Nanobody variants against a Thorarchaeota zinc ribbon protein

The starting design is a nanobody (VHH) with this sequence: DVQLVESGGGLVQPGGSLRLSCAASGFTSSISLMGWFRQAPGKEREFIGSIRWSDGETFYAVSEKGRFTISRDNSKNTLYLQMNSLRPEDTAVYYCAALGFISDYTMKNYWGQGTLVTVSS

Its target is a zinc ribbon domain-containing protein from a Thorarchaeota archaeon: MTNCPICGRDKQDQFCSYHQTAFDNLKKMHTTWENAAGLSWEDYLDKISDLENTGRWIREVIEFITQQDGL

Predicted structure:
């Protein structure tokens, strides 16, 4: 059993409950807006991170994902 | 919660123009992105474009460049779609949509009921 790679709390799935909810929300919203816009997952994440009201947990998930891709 | 109400749909001749409106009400401070979609009979819902609510920056689907213009009136919480050079294939129900941040870790889509645009002789 491993801990959330972002914050070290107990995992729910890939992440702790807060980061897991944020990740699941990102995926659901991507389906709605990506299918219509043709945006890649990476471009979508950049667009969400640029929004003024993006919540802390959502932003932390995006940063984690984009850092993994940049490595 | 957020409610979205579209208006301005109707029958228009090919080559004509039409302006759609979408009035947002309720918890509008949660709105960060708004956009327009459409759905023709028997087809999947199609993205037209979006606008970032904080500064009005627009993003359009590649296929819609040049004929449609998205704008907003921030003081009225209203989104607009100006449609020019309309063609019969633009016939669809047009939906207003918004993306809101409900908490630091949740997001929600809001949808209007749609307004019908018919382009026909």
């Amino acid at each position: 059993m491993t801990n959330c790679p972002i914050c070290g709390r107990d995992k729910q799935d890939q992440f702790c409950s807060y980061h897991q909810t944020a990740f699941d929300n990102l995926k659901k919203m991507h389906t709605t807006w990506e299918n219509a816009a043709g945006l890649s997952w990476e471009d979508y994440l950049d667009k969400i991170s640029d929004l003024e009201n993006t919540g802390r947990w959502i932003r932390e998930v995006i940063e984690f994902i984009t850092q993994q891709d940049g490595l | 919660d957020v409610q979205l109400v579209e208006s301005g749909g109707g029958l228009v001749q090919p080559g004509g123009s039409l302006r759609l409106s979408c009035a947002a009400s309720g918890f509008t401070s949660s709105i960060s992105l708004m956009g327009w979609f459409r759905q023709a009979p028997g087809k999947e819902r199609e993205f037209i474009g979006s606008i970032r609510w904080s500064d009005g920056e627009t993003f359009y689907a590649v296929s819609e460049k040049g004929r449609f213009t998205i704008s907003r009136d921030n003081s009225k919480n209203t989104l607009y779609l100006q449609m020019n050079s309309l063609r019969p294939e633009d016939t669809a129900v047009y939906y207003c949509a918004a993306l809101g941040f409900i908490s630091d870790y949740t997001m929600k889509n809001y949808w209007g009921q749609g307004t019908l645009v018919t382009v026909s002789s």

The nanobody lies across a largely helical surface. Its framework residues Phe37 and Phe47 cover target Trp33 and Ala36, CDR1 and CDR2 meet target Leu51, and CDR3 reaches from target Trp33 and Met29 to Trp57 and Ile58. All structures and binding effects here are computed, not measured, and may be mistaken.

Numbering is sequential along each chain, and residues belong to the nanobody unless marked as the target's. Each design is made from and compared with the baseline, the best design so far.

1. What do Ser32Phe, Leu99Phe and Met107Phe do together? Ser32 touches target Leu51 and hydrogen-bonds to Asn53, Leu99 meets target Met29 and Trp33, and Met107 sits among target Asn25, Leu26, Met29 and Ile58. Result: The set is predicted to be damaging, and the start remains the baseline. No reliable binding arrangement emerges, so crowding by the larger rings is only a guess.

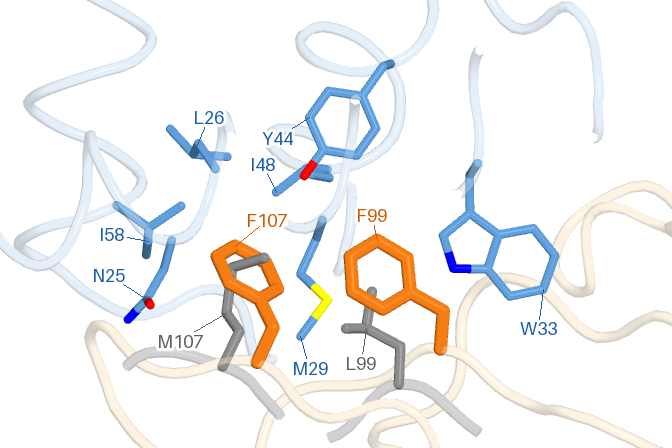
Met107Phe and Leu99Phe near target Leu26, Met29 and Trp33, with old side chains gray, new ones orange and target residues blue. Here and below, any dashes link polar atoms that lie close in one sampled model; the discussion ignores those that don't recur across predictions.

2. How do Arg52Trp, Tyr105Leu and Lys108Glu fare? Arg52 rests on target Leu51, Tyr105 contacts target Tyr18, Thr21 and Trp57, and Lys108 grazes target Met29. Result: Computed binding goes up, and this becomes the baseline. Trp52 lies against target Leu39, Lys47 and Ile48, while the nanobody's Asp55 and Glu57 gain salt bridges to that lysine. Positions 105 and 108 keep their partners. Better packing and charge pairing in CDR2 may explain the gain, though no replacement is tested alone.

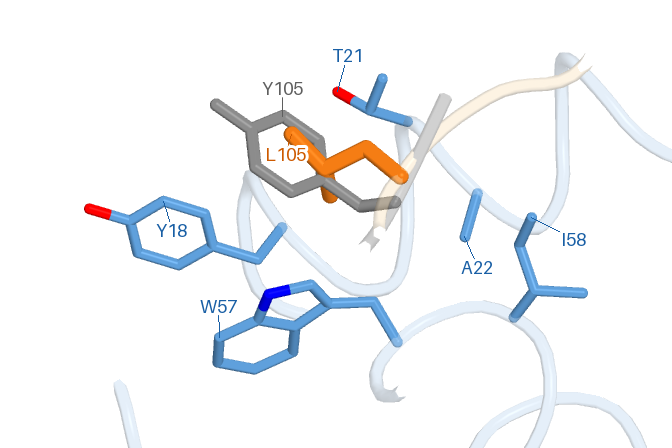
Tyr105Leu beside target Tyr18, Thr21 and Trp57.

3. What follows from Ser32Ala, Phe101Pro and Met107Leu? Ser32 skims target Ile48 and Leu51, and Phe101 contacts both, plus target Asn53, Thr54 and Ile58. Met107 meets target Leu26 and Ile48, and its backbone hydrogen-bonds to target Asn25. Result: The design underperforms in silico. Ala32 settles against target Leu51, but Pro101 loses both isoleucines, and Leu107 trades target Leu26 for Ile58. Poorer filling of this hydrophobic surface is a plausible cause.

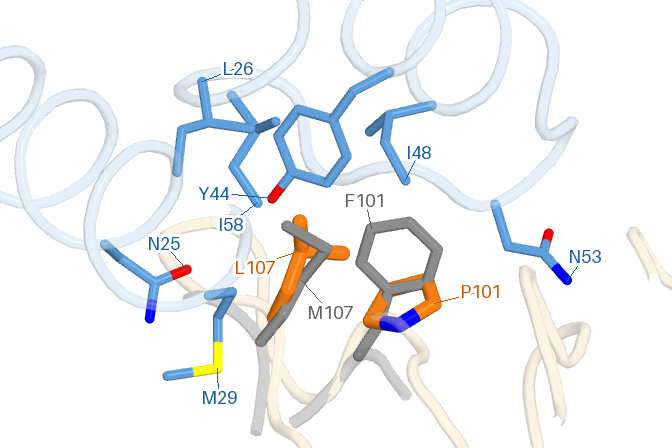
Met107Leu and Phe101Pro among target Leu26, Ile48, Asn53 and Ile58.

4. What happens with Glu57Ser and Phe59Trp in CDR2? Glu57 forms a salt bridge with target Lys47, and Phe59 lies on target Gly38. Result: The pair is predicted to be beneficial and joins the baseline. Ser57 hydrogen-bonds to target Lys47, while Trp59 covers target Ala37 and Leu39 and hydrogen-bonds to the alanine's backbone. Tryptophan offers a broader ring and an NH donor that phenylalanine lacks, which may outweigh the lost salt bridge.

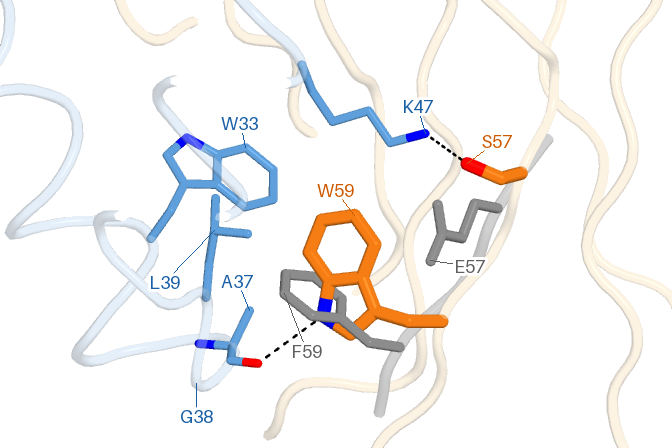
Phe59Trp and Glu57Ser near target Ala37, Gly38, Leu39 and Lys47.

5. What is the effect of Trp52Glu with Phe101Leu? Trp52 now contacts target Leu39, Tyr44 and Lys47, and Phe101 contacts target Leu51, Thr54 and Ile58. Result: Computed binding goes down sharply. Glu52 meets only target Leu51, Asp55 loses its salt bridge, and Leu101 does not reach target Ile58. Removing both aromatic rings probably leaves nonpolar surface poorly covered.

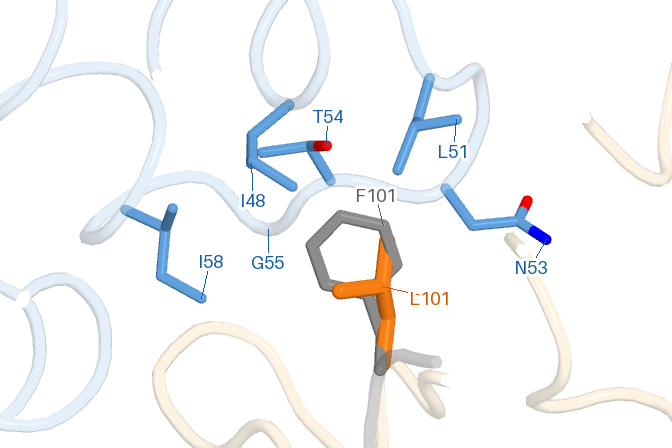
Phe101Leu beside target Leu51, Asn53, Thr54 and Ile58.

6. How does CDR3 respond to Met107Leu and Asn109Asp? Met107 nestles against target Leu26, Met29 and Ile48, and Asn109 hydrogen-bonds to target Trp33. Result: The pair is predicted to be strongly deleterious. Leu107 retains only the backbone bond to target Asn25, and Asp109 exchanges its hydrogen bond for contact with target Met29. Branched leucine may lack methionine's reach, and a charge may be costly beside this nonpolar patch.

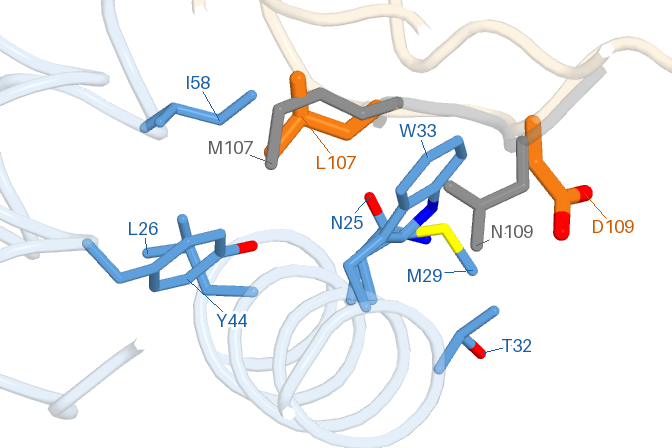
Met107Leu and Asn109Asp near target Asn25, Leu26, Met29 and Trp33.

7. What comes of Phe101Pro, Leu105Tyr and Met107Leu? Phe101 touches target Leu51, Thr54 and Ile58; Leu105, target Tyr18, Thr21 and Trp57; and Met107, target Leu26, Met29 and Ile48. Result: This design underperforms by a wide margin in silico. Pro101 keeps to target Asn53 and Thr54, Tyr105 trades target Tyr18 for Ala22, and Leu107 again misses target Leu26. The likely cost is thinner hydrophobic contact along CDR3.

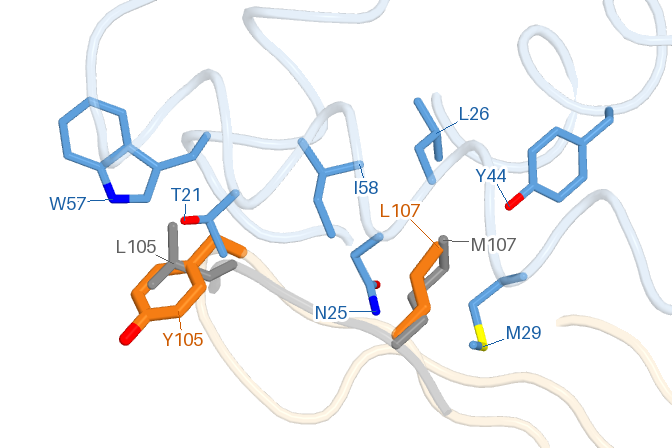
Leu105Tyr and Met107Leu beside target Thr21, Asn25, Met29 and Trp57.

8. What do Trp59Phe and Asp104Gly change? Trp59 covers target Ala37 and Leu39, hydrogen-bonding to the former. Asp104 touches target Gly55 and bonds backbone to backbone with target Trp57. Result: Computed binding goes down. Phe59 keeps only target Leu39, while Gly104 leaves target Gly55 but adds a backbone bond to target Ile58. Either the missing indole or glycine's flexibility could be responsible.

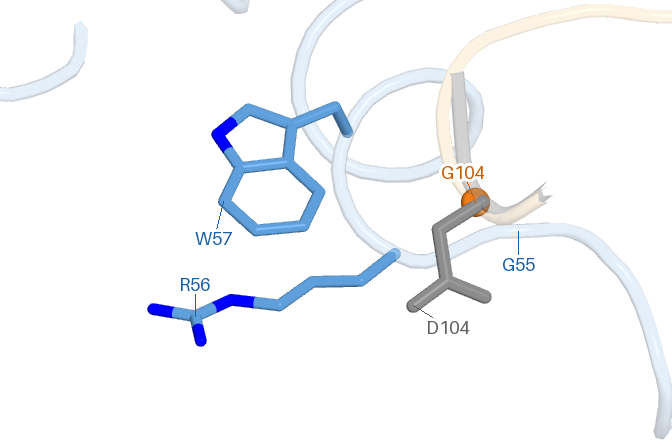
Asp104Gly next to target Gly55, Arg56 and Trp57.

9. What about the neighboring replacements Thr106Met and Met107Ser? Thr106 leans on target Asn25, to which the Met107 backbone bonds, and the methionine side chain meets target Leu26, Met29 and Ile48. Result: The combination is predicted to be severely damaging. The nanobody cannot be placed with confidence, so contacts offer no explanation, though serine seems too small and polar to stand in for methionine.

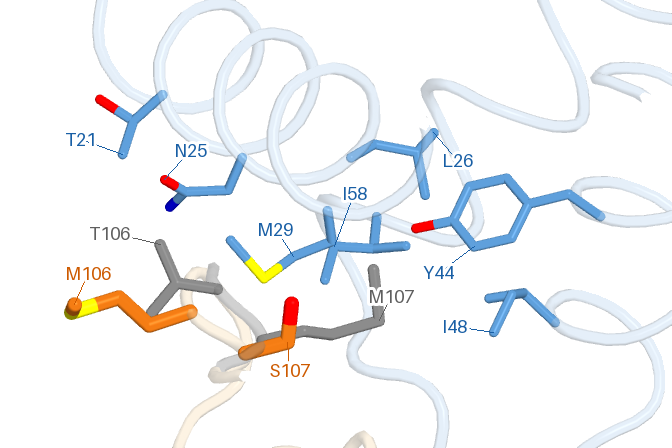
Met107Ser and Thr106Met near target Asn25, Leu26, Met29 and Ile48.

10. How do Trp52Phe, Asp104Leu and Leu105Tyr compare with the baseline? Trp52 contacts target Leu39, Tyr44 and Lys47; Asp104, target Gly55 and Trp57; and Leu105, target Tyr18, Thr21 and Trp57. Result: Computed binding falls steeply. Phe52 loses target Tyr44, yet Leu104 adds backbone bonds to target Arg56 and Ile58, and Tyr105 adds target Ala22. The smaller ring at 52 may matter, but the contacts do not explain so large a drop.

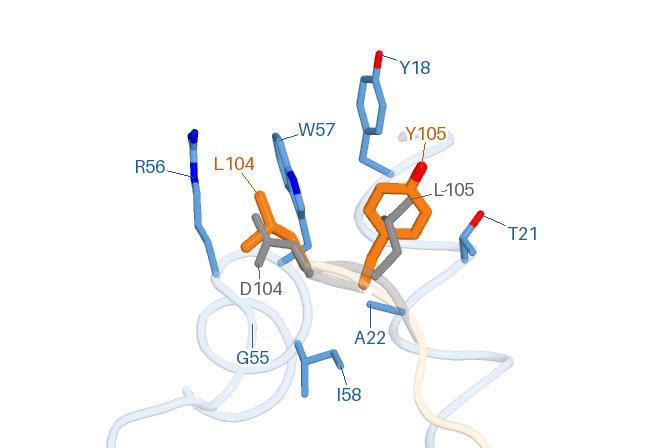
Leu105Tyr and Asp104Leu beside target Tyr18, Thr21, Gly55 and Trp57.

11. Where do Ser54Leu and Phe101Asn lead? Both original residues touch target Leu51, and Phe101 also meets target Thr54 and Ile58. Result: The pair is predicted to be highly deleterious. No dependable model of the complex emerges. A small polar amide is presumably a poor match for the leucine and isoleucine under Phe101, although Leu54 may contribute.

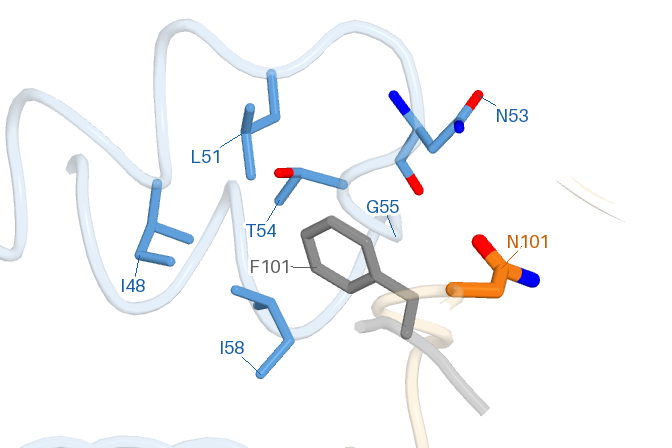
Phe101Asn among target Ile48, Leu51, Thr54 and Ile58.

12. What if Trp52Glu is paired with Asn109Tyr? Trp52 rests on target Leu39, Tyr44 and Lys47, and Asn109 hydrogen-bonds to target Trp33. Result: In silico, the design underperforms heavily. Tyr109 touches target Met29 and Thr32 but lacks the hydrogen bond. As in design 5, Glu52 shifts to target Leu51, and the Asp55 salt bridge and Trp59 hydrogen bond disappear. The repetition suggests that Trp52 helps position its CDR2 neighbors.

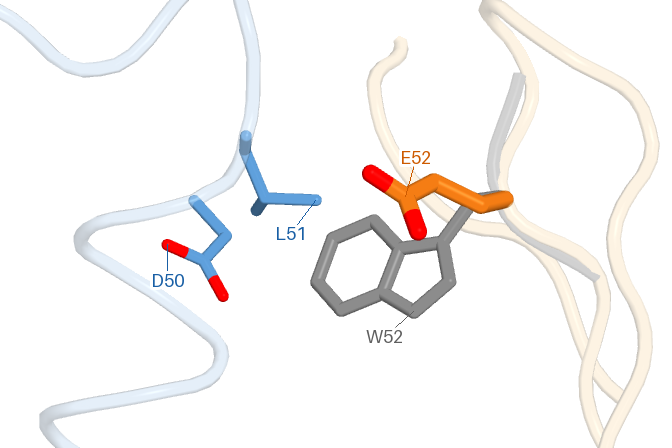
Trp52Glu near target Asp50 and Leu51, with the old binder laid onto the new pose.

13. How do Thr28Ile, Ser57Arg and Trp59Phe play out? Thr28 has no consistent target contact, Ser57 hydrogen-bonds to target Lys47, and Trp59 engages target Ala37 and Leu39. Result: The set is predicted to be damaging. Ile28 stays uninvolved, Arg57 brings a positive charge close to target Lys47, and Phe59 moves to target Gly38 without a hydrogen bond. Repulsion and the lost indole are both plausible causes.

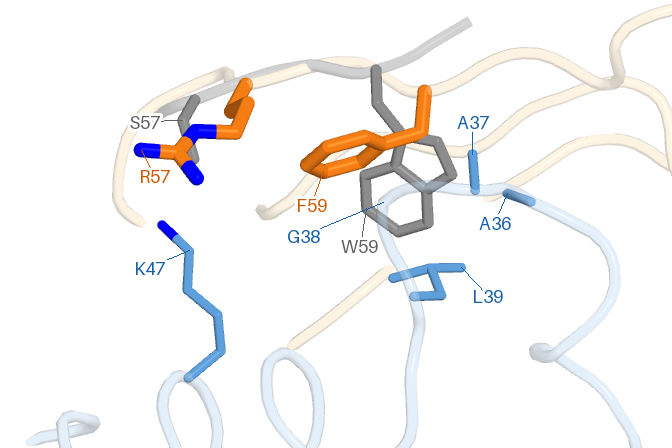
Trp59Phe and Ser57Arg beside target Ala37, Gly38, Leu39 and Lys47.

14. What do Leu99Asp and Asn109Ser bring? Leu99 lies against target Met29 and Trp33, and Asn109 hydrogen-bonds to that tryptophan. Result: Computed binding goes far down. Asp99 hydrogen-bonds to target Trp33 and Tyr44 but leaves target Met29, which Ser109 only brushes. Met107 also loses its backbone bond. The new bonds probably cannot repay the cost of stripping water from a carboxylate in hydrophobic surroundings.

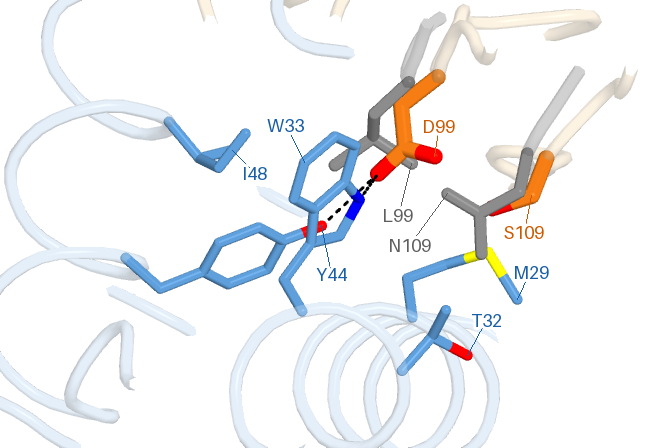
Leu99Asp and Asn109Ser near target Met29, Trp33 and Tyr44.

15. What results from Ser32Ala and Ser57Tyr? Ser32 skims target Ile48 and Leu51, and Ser57 hydrogen-bonds to target Lys47. Result: The pair is predicted to be advantageous and enters the baseline. Ala32 remains in marginal contact, while Tyr57 lies against target Lys47 in place of the hydrogen bond. A ring along lysine's hydrocarbon stem could account for the gain, but the replacements are not separated.

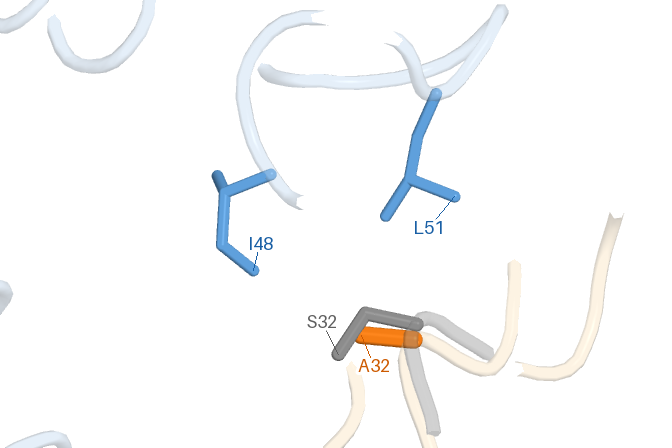
Ser32Ala beside target Ile48 and Leu51.

16. How does the interface take Ser54Lys and Phe101Asn? Ser54 now only grazes target Leu51, while Phe101 covers target Leu51, Thr54 and Ile58. Result: The design greatly underperforms in silico. Lys54 hardly reaches target Asp50 and Leu51, and Asn101 has no stable partner. Backbone bonds rearrange along CDR3, and Trp52 loses target Tyr44 and Ile48. As in design 11, removal of the hydrophobic ring is the likelier cause.

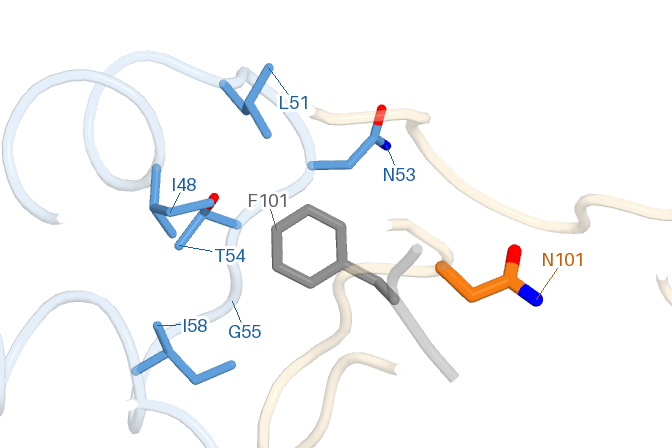
Phe101Asn near target Leu51, Asn53, Thr54 and Ile58.

The best overall is design 15: DVQLVESGGGLVQPGGSLRLSCAASGFTSSIALMGWFRQAPGKEREFIGSIWWSDGYTWYAVSEKGRFTISRDNSKNTLYLQMNSLRPEDTAVYYCAALGFISDLTMENYWGQGTLVTVSS

It carries Ser32Ala, Arg52Trp, Glu57Tyr, Phe59Trp, Tyr105Leu and Lys108Glu. It far outperforms the start in silico, and its interface is predicted with moderate confidence.

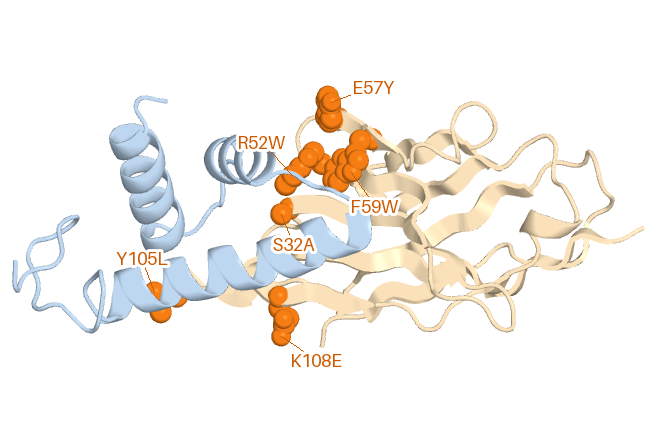
The whole final complex, with the target pale blue, the binder pale orange and side chains that differ from the start as orange spheres.

What does this target want from a binder? Since replacements always come in groups, preferences at single positions are inferences. In CDR2, the predictions favor large aromatics: Trp52 against target Leu39, Tyr44, Lys47 and Ile48, and Trp59 bonding to the backbone of target Ala37. Target Lys47 suits an acidic partner at 55 and a tyrosine at 57.

In CDR3, they favor hydrophobic side chains of the proper reach: Leu99 on target Met29 and Trp33, Phe101 on target Leu51 and Ile58, Leu105 by target Tyr18 and Trp57, and flexible Met107 extending to target Leu26. Neutral Asn109 supplies a hydrogen bond to target Trp33, while framework Phe37 and Phe47 cover the same helix.

The predictions disfavor designs with acids at 52, 99 or 109, a positive charge at 57, phenylalanine in place of Trp52 or Trp59, smaller or polar residues at 101, or leucine, serine or phenylalanine at 107. Extra hydrogen bonds do not appear to make up for lost hydrophobic contact.